Q: How does a binder grip a site made mostly of loops, where exposed backbone lies among charged side chains? The target is a dinitrogenase iron-molybdenum cofactor biosynthesis domain-containing protein from Clostridia, and the design is a 93-residue minibinder.

Target: MLIAVTSTGNALDSFIDERFGRCKYFIIINPQTKEYEAIENEYSNSAHGTGVQVAQFIVDKGVSAIITGYVGPNAISILNEAGIEIYSANSISVKEALENYFQGKLHKVSSPIKPHKNQ

Starting binder: MEKILKYLTKEVLEFVRSGNEGNRQYYIKEVYILLDDSGNFGDLLYELFKRVYKRANKKEKKRLLEFIRAFFDWANLSEEFYEDLVKRLKKLD

A: Polar groups that give up water generally need new partners, so chemistry matters alongside shape. All structures and outcomes here are computed predictions of the interface, not measurements.

Q: The binder's Glu30 only grazes target Pro115. Does leucine in place of Glu30 reduce binding?

A: No, predicted binding holds. Leucine also just brushes the proline, probably too lightly to matter. The starting sequence remains the working design.

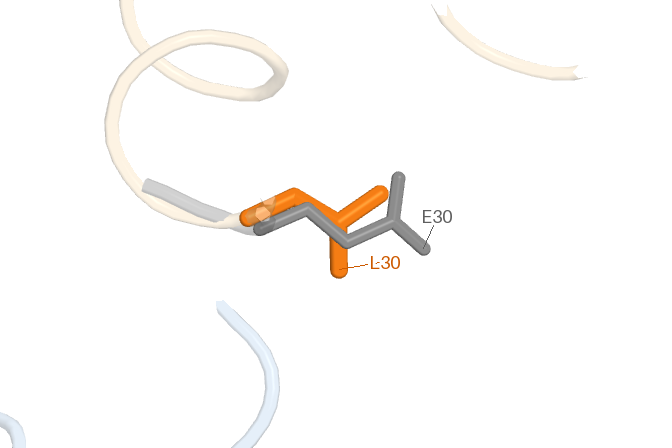
Leucine (orange) in place of Glu30 (gray), with no target residue (blue elsewhere) near enough to draw. Throughout, dashed lines are the polar contacts of just the one model drawn; the text goes by what most predictions agree on, which may be fewer bonds.

Q: Binder Asn23 contacts target Lys117 and Asn118, while Tyr32 lies against target Arg19 and Arg22 and hydrogen-bonds to the backbone between them. Is glutamate in place of Asn23, with isoleucine in place of Tyr32, deleterious?

A: No, the pair is predicted to be neutral, and is not adopted. Glu23 barely reaches the target and Ile32 has no steady contact, so the old contacts seem dispensable here.

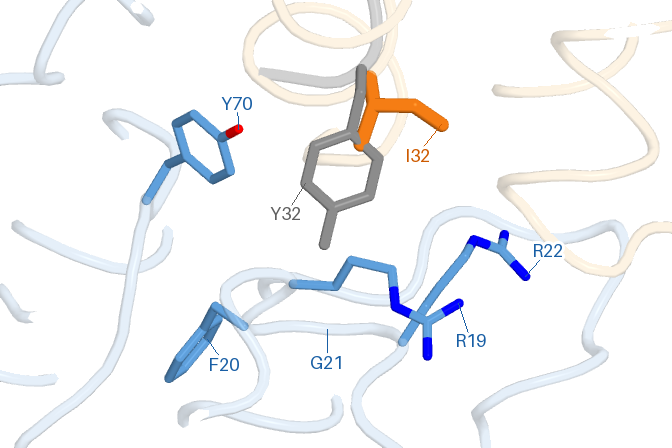
Isoleucine in place of Tyr32, with target Arg19 through Arg22 and Tyr70.

Q: Binder Phe81 rests on target Ala47. Arginine in place of Phe81: keep or toss?

A: Either, as modelled binding is about the same; phenylalanine stays. Arginine still meets Ala47, perhaps through its hydrocarbon stem, and binder Asn76 gains a hydrogen bond to the backbone of target Ser44.

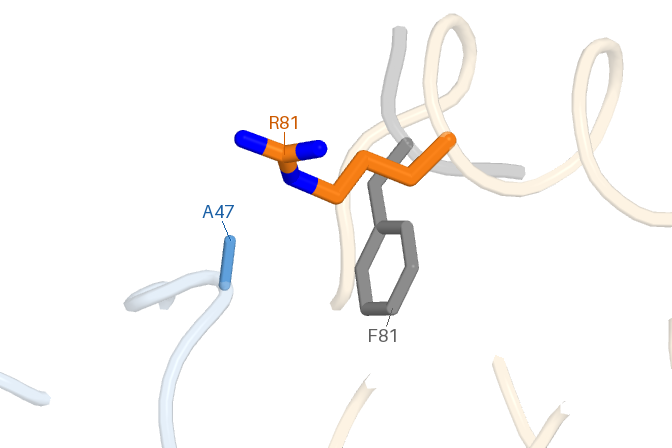
Arginine in place of Phe81, with target Ala47.

Q: Binder Asp36 forms a salt bridge with target Arg22 and hydrogen bonds with Thr50 and Gly51. What verdict would you give glycine in place of Asp36?

A: Very unfavourable; predicted binding falls sharply, and no reliable bound arrangement emerges. Glycine removes the carboxylate and may also loosen the helix that positions the backbone hydrogen bonds.

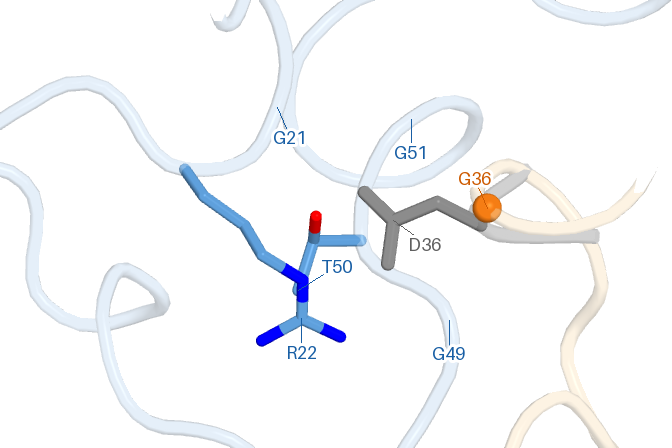
Glycine in place of Asp36, with target Arg22, Thr50 and Gly51.

Q: Binder Lys29 pairs with target Glu18 and touches Tyr70 and Pro115. Would tryptophan in place of Lys29, plus glycine in place of Asn23 beside target Lys117, tighten or loosen the grip?

A: Loosen it, by prediction, leaving the binder's placement uncertain. The lost salt bridge is a plausible cause, but this step cannot separate the mutations.

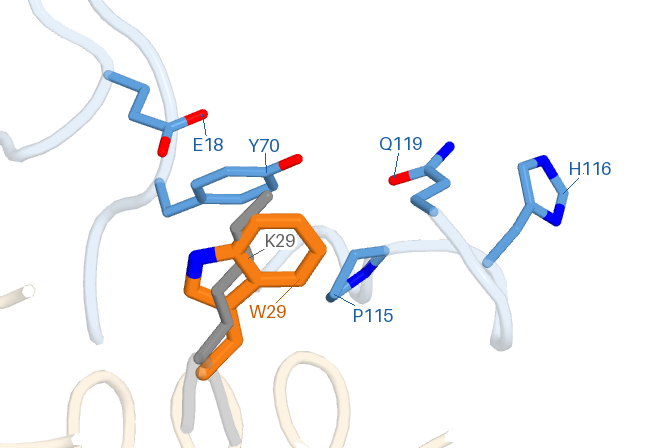
Tryptophan in place of Lys29, with target Glu18, Tyr70 and Pro115.

Q: Binder Ser38 shares a backbone hydrogen bond with target Gly49. Is histidine in place of Ser38 a downgrade?

A: No, a predicted upgrade, and it joins the working design. Histidine makes the same backbone bond, so the contacts do not explain the gain.

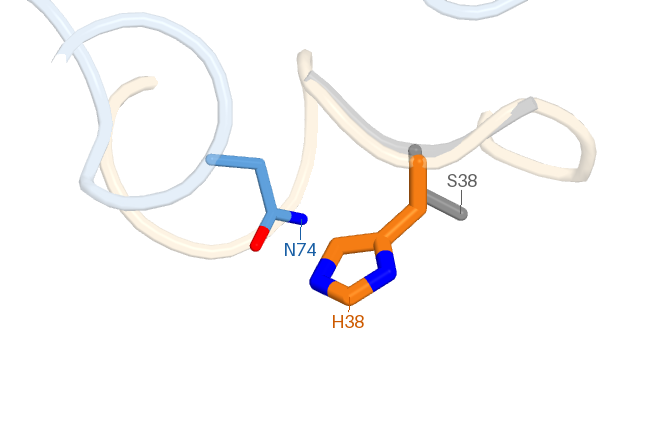
Histidine in place of Ser38, with target Asn74.

Q: Binder Asp37 hydrogen-bonds to the backbone of target Asn74 and Ala75, and Phe41 leans on target His48 and Gly49. Does asparagine in place of Asp37, with isoleucine in place of Phe41, reduce binding?

A: Yes, greatly in the prediction, with no dependable docking. A carboxylate suits backbone amides at the start of a target helix, so losing the charge may hurt, though losing the ring could too.

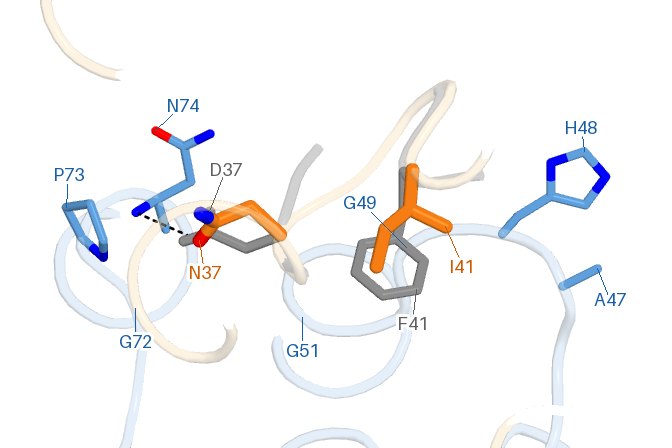
Asparagine in place of Asp37 and isoleucine in place of Phe41, with target His48, Gly49 and Asn74.

Q: Back at target Ala47, is leucine in place of the binder's Phe81 deleterious?

A: No, it is computed to be advantageous, and is carried forward. Leucine sits on Ala47, and binder Asn76 bonds to target Ser44. Arginine brought that bond without benefit, so a better fit of the compact side chain may be the difference.

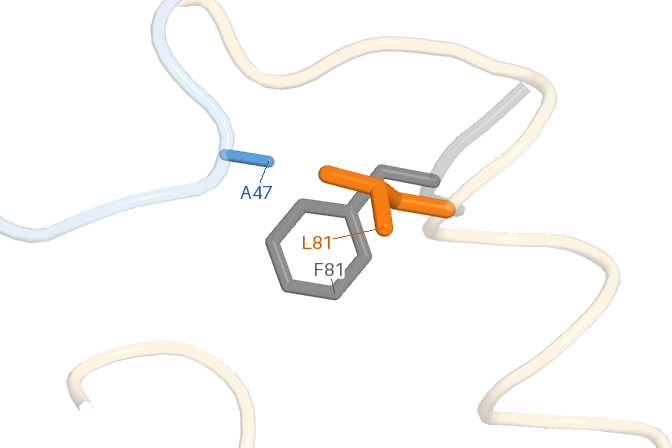
Leucine in place of Phe81, with target Ala47.

Q: Binder Leu44 has no lasting target contact. Asparagine in place of Leu44: keep or toss?

A: Toss; predicted binding worsens. Asparagine makes no steady contact either, but binder His38 loses its bond to target Gly49. A polar residue here may disturb the binder's own packing.

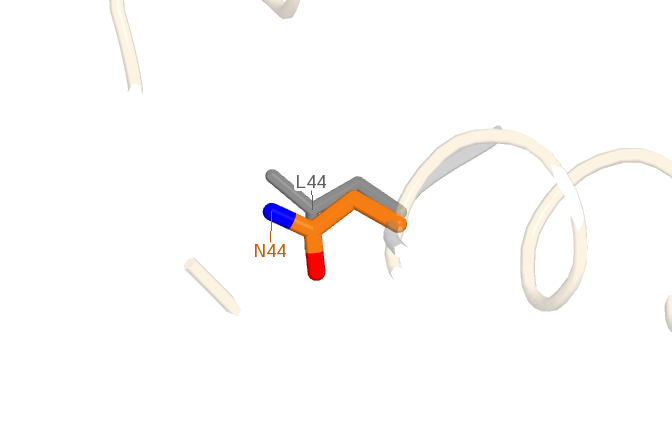
Asparagine in place of Leu44, with no target residue in range.

Q: Binder Tyr26 lies along target Pro115, His116 and Lys117. What is the verdict on aspartate in place of Tyr26?

A: Unfavourable; expected binding drops steeply. Aspartate misses Lys117, and binder Gly22 and Asn23 release target Asn118. New salt bridges from binder Glu11 and Glu30 to Lys117 apparently cannot replace the broad ring.

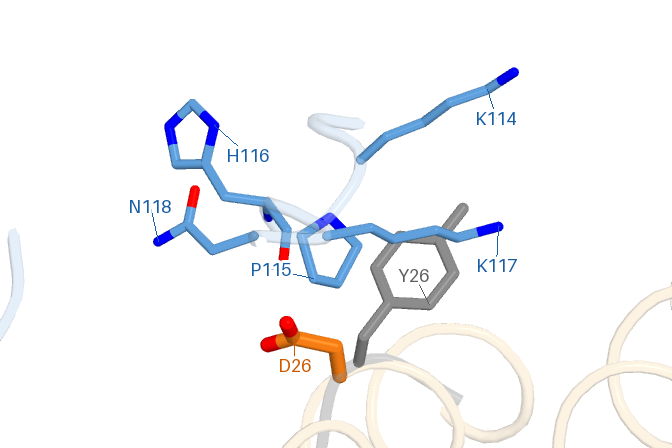
Aspartate in place of Tyr26, with target Lys114 through Asn118.

Q: Binder Asn57 sits in a loop without steady target contact. Would serine in place of Asn57 tighten or loosen the grip?

A: Neither, the prediction suggests, presumably because serine also stays off the interface. The working design keeps asparagine.

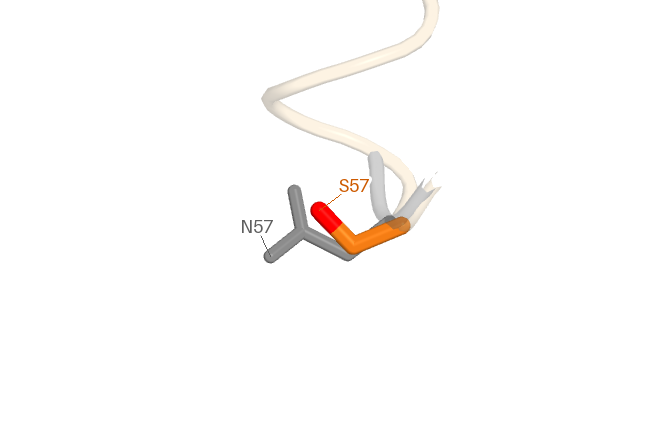
Serine in place of Asn57, with no target residue nearby.

Q: Is phenylalanine in place of Tyr26, the binder's ring against target Pro115 through Lys117, a downgrade?

A: Yes, a predicted downgrade. Phenylalanine touches the same three residues, so the hydroxyl seems to help in a way the contacts do not reveal.

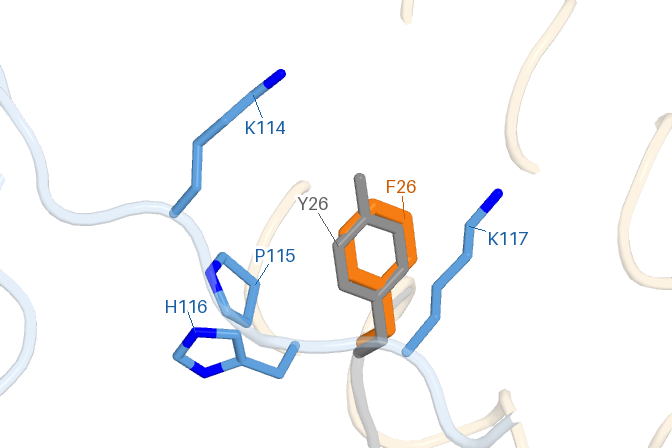
Phenylalanine in place of Tyr26, with target Lys114 through Lys117.

Q: Binder Trp74 presses against and hydrogen-bonds to target Glu18 and Arg19. Does glutamate in place of Trp74 reduce binding?

A: Yes, modelled binding is far weaker. Glutamate retains the backbone bond to Arg19 and adds a hydrogen bond to target Tyr70, but the packing is gone, and its charge may repel Glu18.

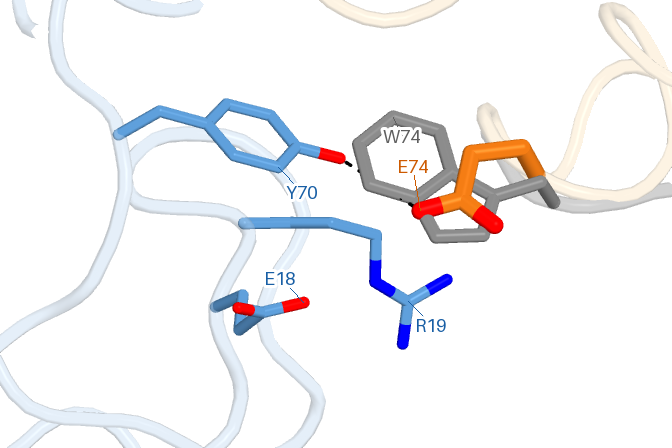
Glutamate in place of Trp74, with target Glu18, Arg19 and Tyr70.

Q: Binder Lys29 and Asp36 form salt bridges with target Glu18 and Arg22, respectively. Is methionine in place of Lys29, with tyrosine in place of Asp36, deleterious?

A: Yes, severely so by prediction, and the binder cannot be placed with confidence. Losing both charges probably hurts, and tyrosine may crowd the site, but each mutation's share is unknown.

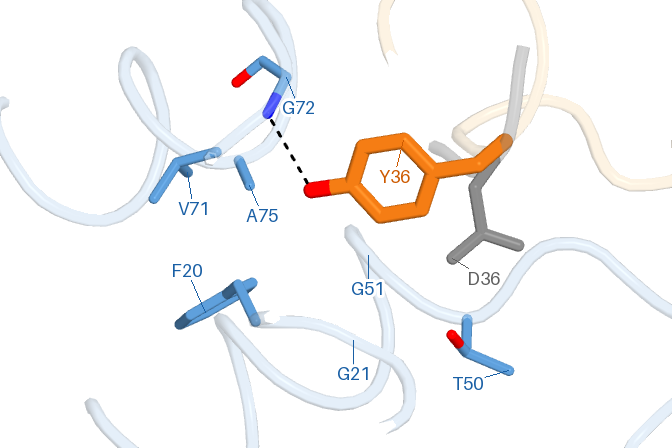
Tyrosine in place of Asp36, with target Phe20, Thr50 and Gly51.

Q: Binder Leu77 skims target Arg22 and Ser46, and binder Ser78 has no regular target partner. Valine in place of Leu77 with aspartate in place of Ser78: keep or toss?

A: Keep both; predicted binding improves. Val77 still touches only lightly, while Asp78 meets target Ala47 and forms a backbone-to-backbone hydrogen bond with target Asn45. The pair may seat this loop better, though neither earns the credit alone.

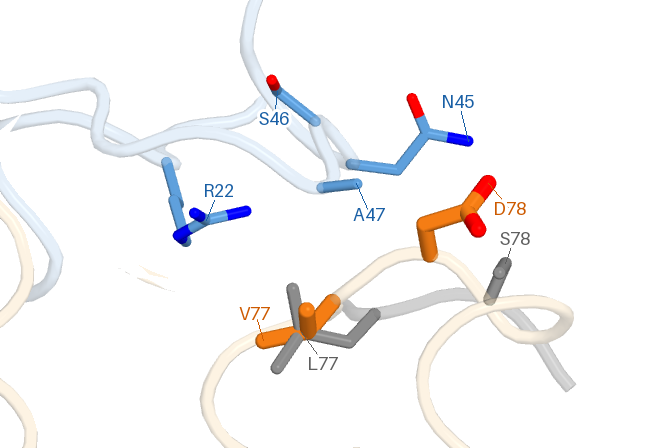
Valine in place of Leu77 and aspartate in place of Ser78, with target Arg22 and Asn45 through Ala47.

Q: Binder Tyr32 spans target Arg19 through Arg22, and Ile33 touches target Tyr70. What verdict goes to serine in place of Tyr32 with tyrosine in place of Ile33?

A: Strongly unfavourable for computed binding. Ser32 has no steady contact, Tyr33 still meets Tyr70, and the bonds to target Asn118 vanish. An earlier step tolerated losing Tyr32, so bulk at 33, or serine specifically at 32, may be responsible.

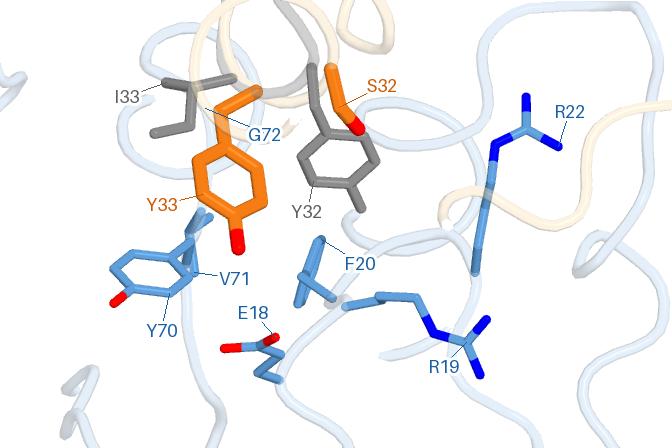
Serine in place of Tyr32 and tyrosine in place of Ile33, with target Arg19, Arg22 and Tyr70.

Q: Which design comes out best?

A: The one carrying His38, Val77, Asp78 and Leu81. It is predicted to bind far better than the start, with a confidently modelled interface.

Final binder: MEKILKYLTKEVLEFVRSGNEGNRQYYIKEVYILLDDHGNFGDLLYELFKRVYKRANKKEKKRLLEFIRAFFDWANVDEELYEDLVKRLKKLD

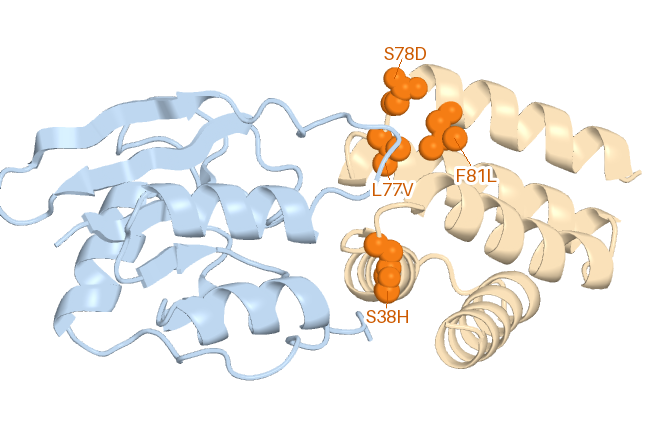
The final complex, with the target pale blue, the binder pale orange and the changed side chains as orange spheres.

Q: What does this target want from a binder?

A: The predictions favour aspartate at binder position 36 against target Arg22 and Thr50, tyrosine at 26 along target Pro115 through Lys117, and tryptophan at 74 over target Glu18 and Arg19. Paired mutations suggest, less firmly, keeping the binder's charged Lys29 and Asp37 and nonpolar Ile33 and Phe41. Around these, the predictions prefer histidine at 38, leucine at 81, and valine and aspartate together at 77 and 78. They argue against stripping the side chain from 36, trading the rings at 26 or 74 for acids, dropping the hydroxyl at 26, or making 44 polar, even though it has no steady contact with the target.